# Shaping a nanobody for a Neisseria lactamica DUF6471 protein

The target, from a DUF6471 domain-containing protein of Neisseria lactamica: MNKEVQQAWRDKAKGIVKSEMALRNMGYAELAERLKLLGIDENPPNLSNKICRGAFGADFMLQVLTAIGCERVHLK

The starting nanobody, numbered sequentially along its chain: QVQLVESGGGLVQAGGSLRLSCGASGTTSIMYIAGWYRQASGKQRELVASIYGVDIIHYADSVKGRFTISRDNAKNTVYLQMNSLKPEDTAVYYCKALIREGGPLDEYWGQGTQVTVSS

This is the structural model for those sequences.
Amino acid sequence: MNKEVQQAWRDKAKGIVKSEMALRNMGYAELAERLKLLGIDENPPNLSNKICRGAFGADFMLQVLTAIGCERVHLK
Amino acid sequence: QVQLVESGGGLVQAGGSLRLSCGASGTTSIMYIAGWYRQASGKQRELVASIYGVDIIHYADSVKGRFTISRDNAKNTVYLQMNSLKPEDTAVYYCKALIREGGPLDEYWGQGTQVTVSS
């Protein structure tokens, strides 16, 4: 029961990040280069895995959203 | 059209200092995230320093304590103060900035400025 709710929240976090990337036509290779400019060294496969799990920290979410130029997120 | 223009490179003796500037022209939009890269002959381009806002600053380990990145949004300019220069700092230095010019946030590169440190 707790696992199902936790996965639902992880799916929501994943969905927010992926939809903001899609709106900007942002791929993982370009994201990795932008994150490097923020001092974050992640390769594209690891970024994809980390985002797709949805279990990333709030700091990682902020880093990704900042790198793609997202200044506002709607929760619903 | 947006252009990044670097200046301040040159020849300097080891232990000396140089200050690089990178100004954005052809836009009124500020550099959202900016950084300096360098490429020594025969090597890959590497990130030297970057700045987001006033407080998210990163330096490569090889330059930490010697180089300082800063910015002046009123002049739409980012700076790299390079102190205690070493021969291994010899490279072409490139400015990179992410700028939102009426659409998505896009990356721009300067053409580079040569820094040569003689021993």

The site comprised the target's helical residues E30, E33, R34, K36, L37, L38, T66, A67 and I68, and its loop residues G39, G69 and E71. Every structure and binding effect we will discuss was computed rather than measured, so any of them may be mistaken.

In the starting model, the binder's I33, Y37, L47, S50, K96 and L98 surrounded target L37. From CDR3, the binder's R100 reached target G69 and E71, and its L105 reached target R34 and G69. This design was our initial running best.

## 1. E101R+E107P

With these two CDR3 changes, the variant was a better predicted binder and became the running best. The binder's E107 had sat near target E33, one negative charge beside another. Proline removed that charge and only grazed target E30 and R34, so relief of repulsion is a plausible explanation. Position 101 had no lasting contact before or after, though a contribution cannot be excluded. Elsewhere, binder R100 gained packing on target G69, while binder Y32 loosened from T66.

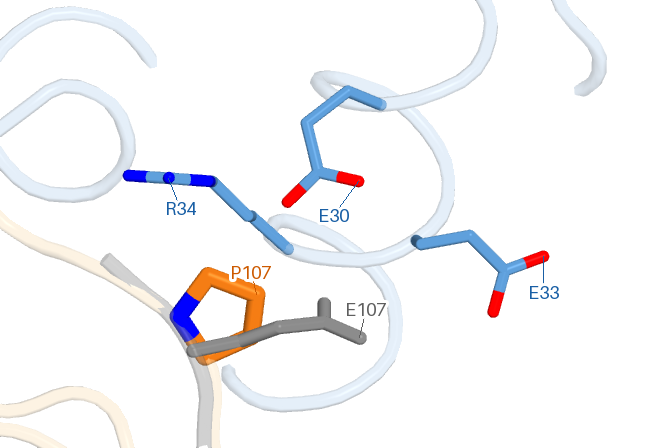
E107P near target E30, E33 and R34, with the old side chain in gray, the new in orange and target residues in blue. In every panel, a dashed line is a polar contact in that particular model; the text goes by what most predictions agree on, which may be fewer bonds.

## 2. A34I+G35L+Y52R+L98Y

Predicted binding was far weaker, and the nanobody settled in a different pose. In CDR2, Y52 had rested on target L38 and T66; arginine instead formed a salt bridge with target E20, touched L23 and approached the like-charged R24. Binder Y98 met target S19 and A22, and binder L35 also met A22. Enlarging positions 34, 35 and 98 may have crowded out target L37.

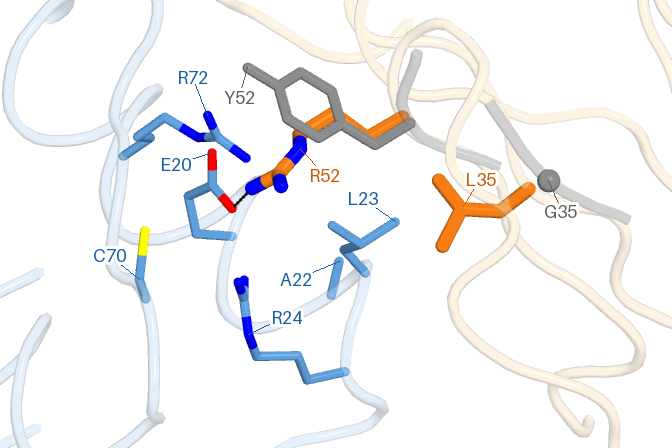
Y52R and G35L with target E20, A22, L23 and R24, the old binder overlaid on the new pose.

## 3. I33V+A34G+H58Y+I99V

This set was expected to hurt. Yet the binder's V33 still lay against target L37 and L38, and its Y58 against G39, as their predecessors had. Binder Y32 regained target T66, while R100 lost its packing on G69. Such modest shifts gave no clear explanation, although glycine at binder position 34 may have made the backbone too flexible.

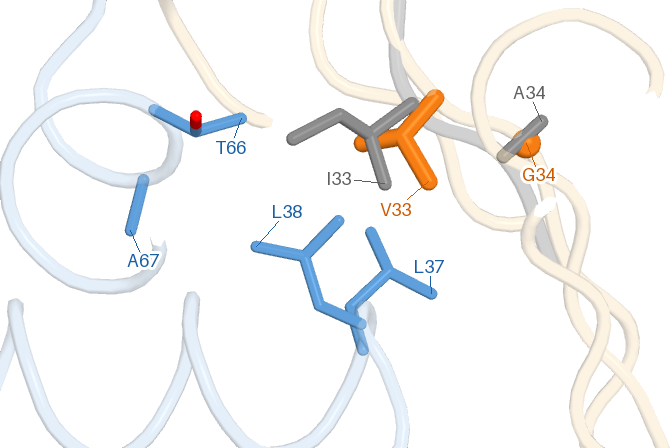
I33V and A34G beside target L37, L38, T66 and A67.

## 4. I33V+A34G+H58Y+P107A

Here the variant was inferior by the score. Alanine gave up proline's faint contact with target E30 and R34, and binder Y32 again met T66. This time binder R100 kept its packing, so suspicion fell on the three changes shared with variant 3.

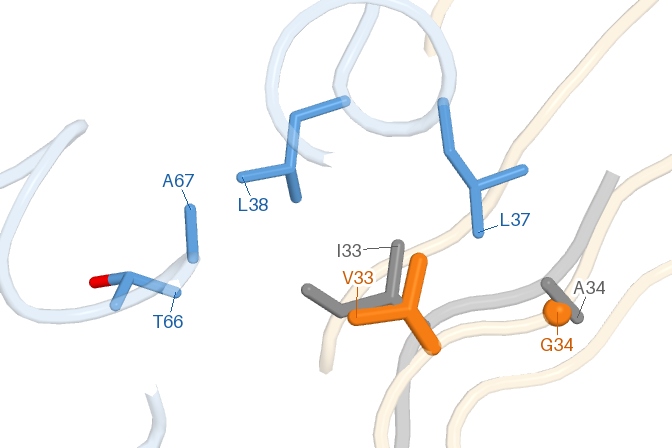
I33V and A34G with target L37, L38, T66 and A67.

## 5. G35A+S50D+R100K+L105T

The combination was predicted to be severely damaging, and no reliable complex emerged. Consider what was at stake. The binder's S50 had hydrogen-bonded to the backbone carrying target L37, and aspartate would put a charge beside that leucine. Binder R100 had paired a salt bridge to target E71 with a hydrogen bond to the G69 backbone, a double role that the shorter lysine might not fill.

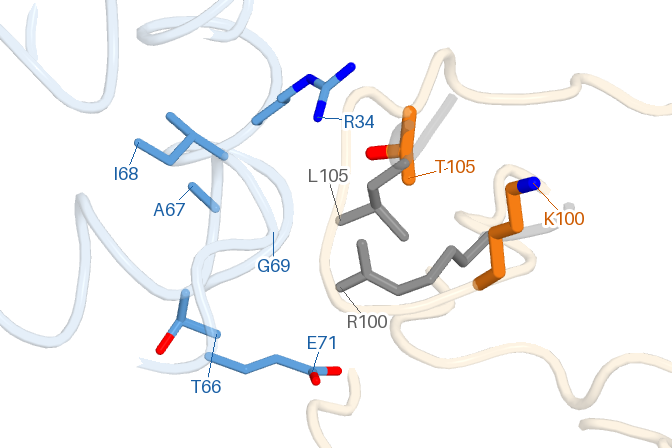
L105T and R100K overlaid on the earlier pose, near target R34, G69 and E71.

## 6. I33T+A34P+G35I+R100Q

We got a much poorer predicted binder, whose placement was uncertain. In CDR1, threonine brought polarity to the contact with target L37 and L38, proline constrained the backbone, and isoleucine added bulk where glycine had skimmed L37. Glutamine also removed the charge facing target E71. Any of these could have contributed.

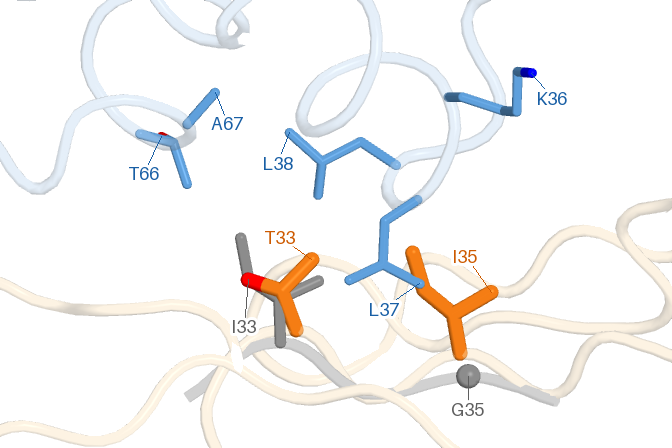
I33T and G35I overlaid on the earlier pose, near target L37 and L38.

## 7. Y32F+S50L+L98T+R100G

These changes were expected to hurt badly, and the model found no dependable pose. Leucine at binder position 50 lacked serine's hydrogen-bonding hydroxyl, threonine offered less nonpolar surface to target R34 and L37, and glycine had no side chain to reach E71. Y32F, at a marginal contact with target T66, seemed the least likely cause.

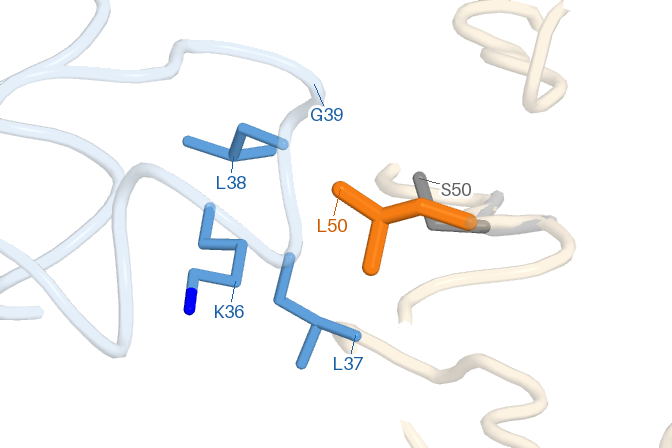
S50L overlaid on the earlier pose, near target K36, L37, L38 and G39.

## 8. S50W+H58L+L98E+L105S

Modelled binding fell sharply, with no convincing arrangement of the two proteins. Tryptophan probably needed more room than serine had occupied beside target L37. Meanwhile, the two CDR3 leucines that had covered target R34, L37 and G69 became polar, and the binder lost its ring against G39.

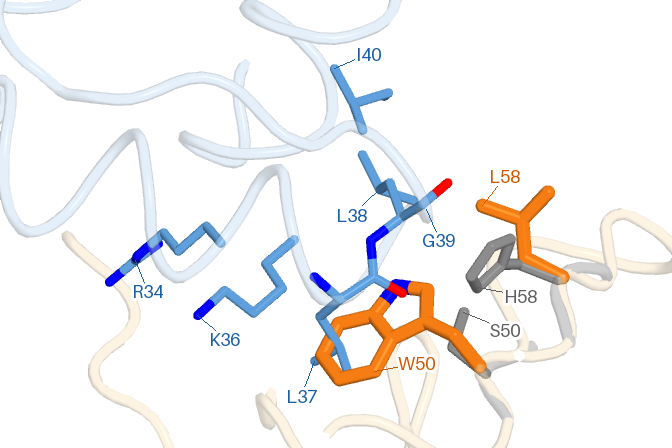
S50W and H58L overlaid on the earlier pose, near target K36, L37 and G39.

## 9. I33V+Y52T

The pair was predicted to be tolerated, scoring about level with the running best, which stayed in place. The binder's V33 held both target L37 and L38. Its T52 kept L38 but let go of T66, while its L105 picked up I68. Apparently the large aromatic ring at position 52 was dispensable.

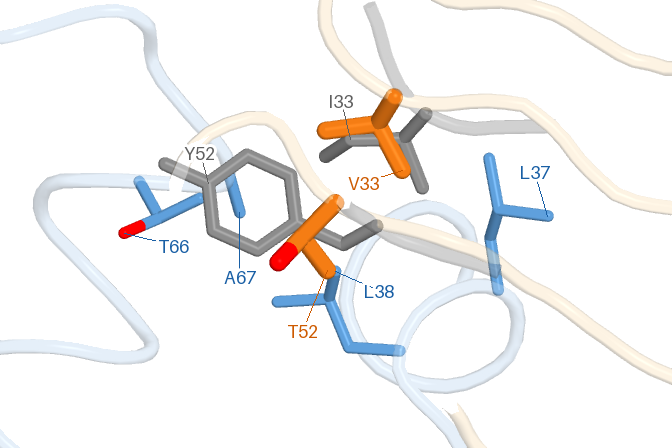
I33V and Y52T beside target L37, L38 and T66.

## 10. A34I+S50Y

This variant was far inferior by the score and could not be placed with confidence. Both changes enlarged small binder residues near target L37. Tyrosine retained a hydroxyl, but on a much longer side chain, probably too far out to reproduce serine's bond to the target backbone.

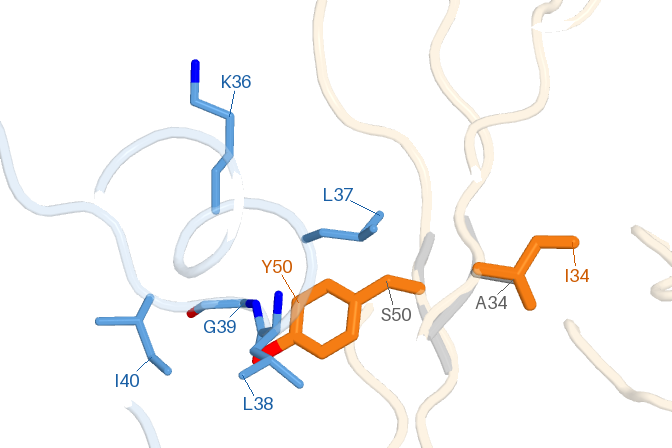
S50Y and A34I overlaid on the earlier pose, near target L37, L38 and G39.

## 11. H58Q+L105H

Predicted binding became much weaker. The binder's Q58 traded packing on target G39 for a hydrogen bond to the K36 backbone. Its H105, however, lost both the backbone hydrogen bond to target R34 and the packing on G69, and binder R100 came away from G69 too. A new hydrogen bond evidently did not compensate for a loosened CDR3.

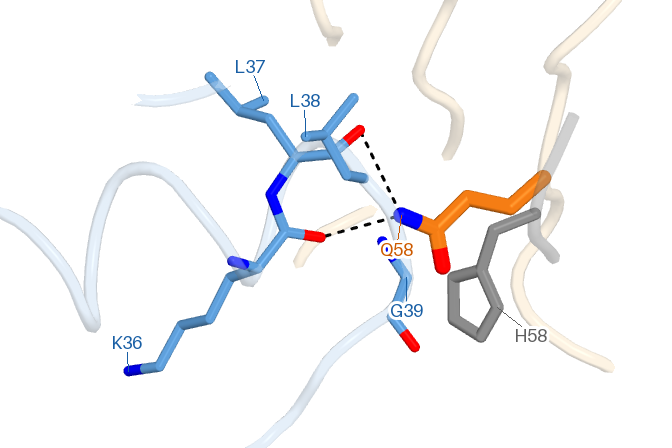
H58Q beside target K36, L37, L38 and G39.

## 12. S50Q+K96V

The two changes were predicted to be highly damaging, leaving the pose unresolved. Both binder residues had bordered target L37. Glutamine could still donate a hydrogen bond but was probably too long for serine's place, while valine lacked the reach of lysine's hydrocarbon stem.

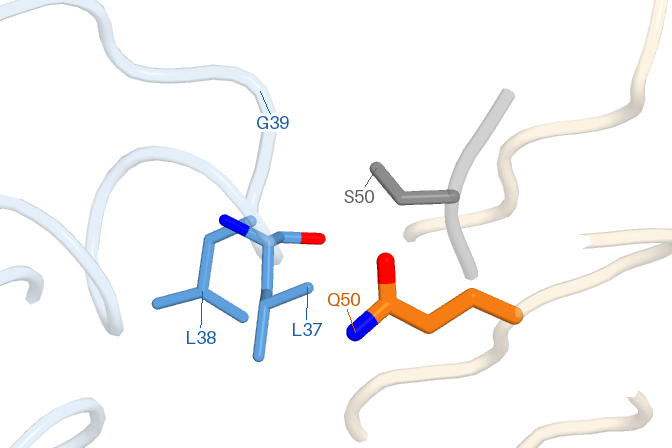
S50Q beside target L37, L38 and G39.

## 13. L98G+L105I

The result was a far poorer predicted binder with no trustworthy docking. Glycine removed the side chain that had lain on target R34 and L37. Isoleucine stayed hydrophobic, but branching nearer the backbone might have disturbed the hydrogen bond from binder position 105 to target R34.

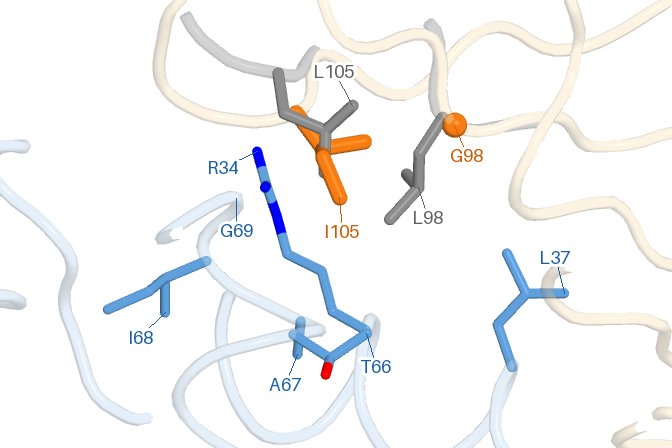
L105I and L98G overlaid on the earlier pose, near target R34, L37 and G69.

## 14. I33V+Y52T+H58Y+D106N

This set was predicted to be advantageous, and all four changes entered the running best. The binder's V33 kept target L37 and L38, T52 only brushed L38, and Y58 rested on G39. Binder L105 added target I68, while R100 lost packing on G69 but kept its polar bonds.

Since I33V+Y52T alone had been neutral, the gain pointed to H58Y, D106N or both. Tyrosine may have covered target G39 more fully; binder position 106 merely skirted target R34 either way. Looking back, A34G became the likeliest shared liability in variants 3 and 4.

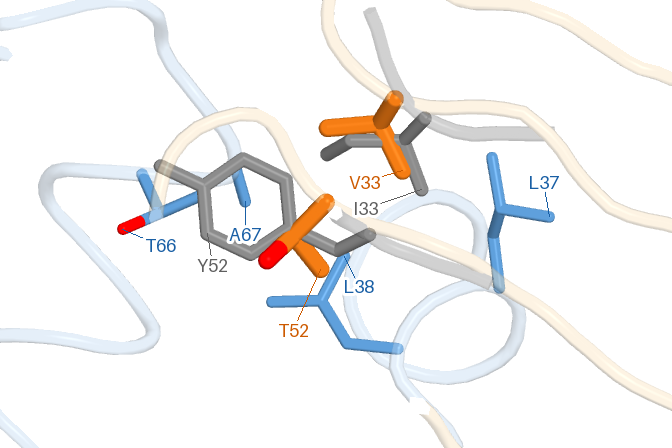
I33V and Y52T with target L37, L38, T66 and A67.

## 15. Y32L+K96R

Predicted binding was weaker with this pair. Leucine lost the light contacts that binder Y32 had made with target T66 and E71. Arginine still lay against target L37, though its broader head may have fitted less well. The contacts did not settle which change mattered.

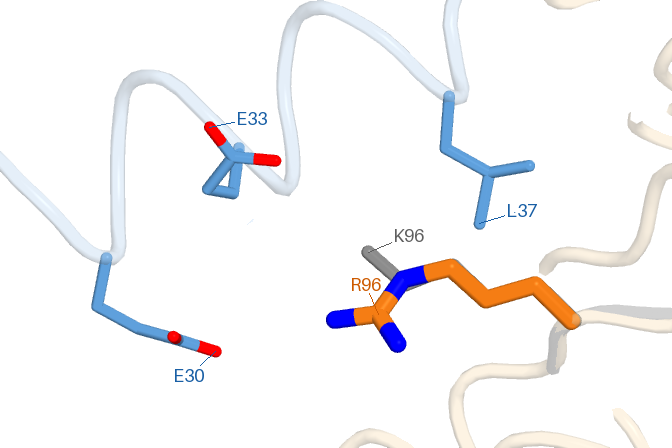
K96R near target E30, E33 and L37.

## 16. Y32D+R100L

These changes were expected to hurt greatly, and no credible complex formed. Leucine could supply neither arginine's salt bridge to target E71 nor its side-chain hydrogen bonding at G69. Aspartate also put a negative charge near E71, just as that residue's positive partner disappeared.

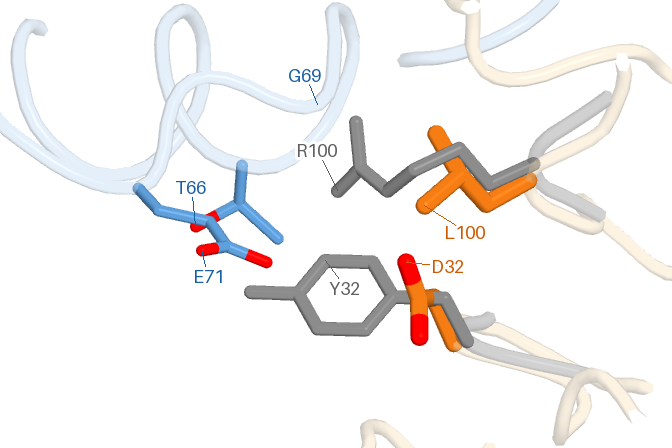
R100L and Y32D near target T66, G69 and E71.

## 17. S50R+L105Y

By the score this variant was greatly inferior, and its binding mode was uncertain. Arginine put a long, charged chain in serine's place beside target L37. Tyrosine put a rigid ring where leucine had fitted against target I68 and G69. Crowding at either spot could explain the result.

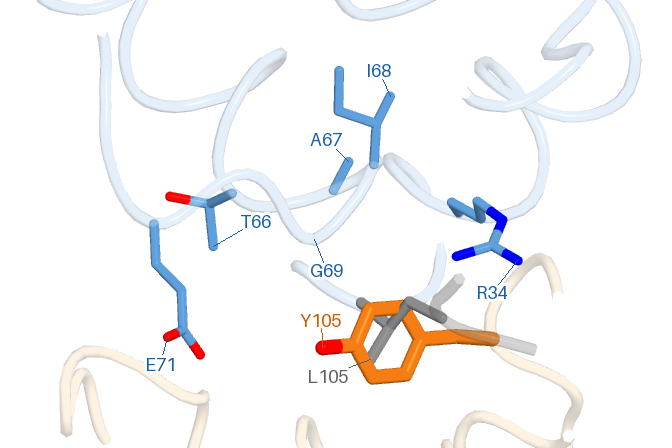
L105Y near target R34, I68 and G69.

## 18. Y32E+G53A

This variant was a better predicted binder and took over as the running best. The contacts did not explain why. Binder Y32 had just touched target T66 and E71, and glutamate now placed a like charge near E71. Neither glycine nor alanine at position 53 held any target contact. Alanine may have steadied CDR2, and binder R100, retained here unlike in variant 16, may have offset the repulsion.

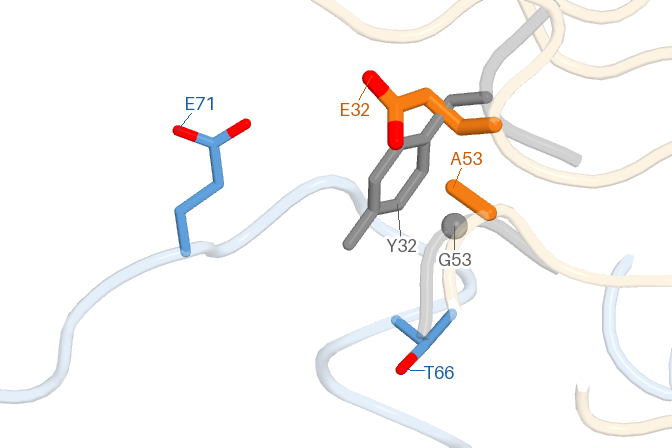
Y32E and G53A with target T66 and E71.

## 19. G35L+S50K+Y58T+L98M

Predicted binding was far weaker, without a well-defined pose. Leucine and lysine added bulk at two small binder positions beside target L37, probably more than the space allowed. Threonine removed the ring over target G39, and methionine reshaped the contact with R34 and L37, so the blame could not be assigned.

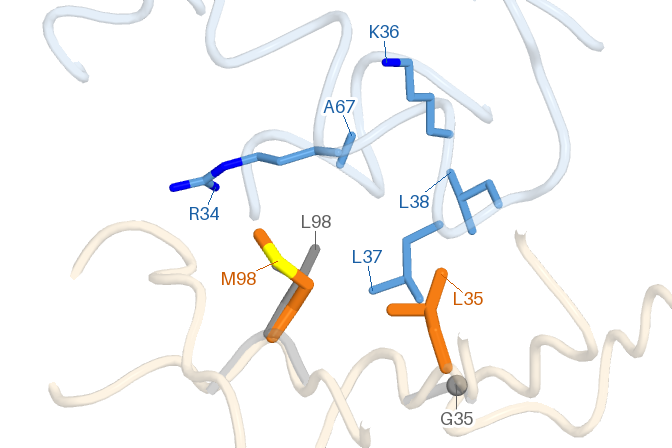
L98M and G35L overlaid on the earlier pose, near target R34, L37 and L38.

## What the predictions favored

The overall best was variant 18, a far better predicted binder than the start, with a confidently modelled interface. It carried Y32E+I33V+Y52T+G53A+H58Y+D106N+E101R+E107P.

Its sequence: QVQLVESGGGLVQAGGSLRLSCGASGTTSIMEVAGWYRQASGKQRELVASITAVDIIYYADSVKGRFTISRDNAKNTVYLQMNSLKPEDTAVYYCKALIRRGGPLNPYWGQGTQVTVSS

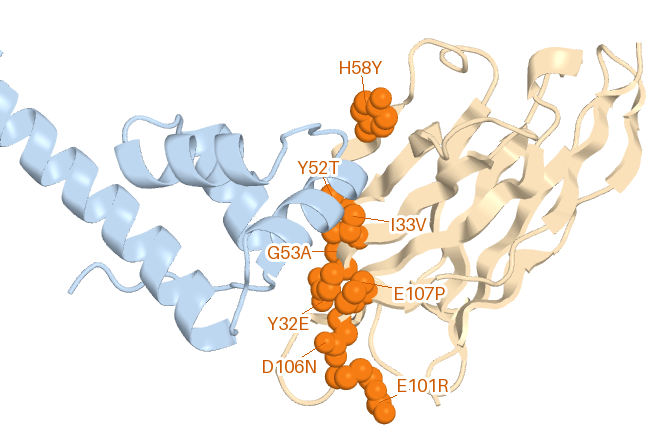
The final complex, with the target pale blue, the binder pale orange and side chains differing from the start as orange spheres.

So what did this target want? The predictions favored enclosing target L37 with the binder's V33, Y37, L47, K96 and L98, which supplied nonpolar surface, while binder Y37 and S50 hydrogen-bonded to its backbone. At the second anchor, they favored arginine at binder position 100 for target G69 and E71, and leucine at 105, packing on I68 and G69 with its backbone bonded to R34.

The edges allowed more freedom. The models accepted valine or isoleucine at binder position 33 and threonine at 52, and they favored designs with a ring at 58 over target G39 and no acid at 107 near target E33.

What they disfavored was bulk at binder positions 34, 35 and 50, glycine at 34, and replacement of L98, R100 or L105. Every variant that altered S50 or those three CDR3 residues was a far poorer predicted binder, though always with other changes present. Overall, the predictions favored keeping a close fit around target L37 and the CDR3 hold near G69, and refining the positions around them.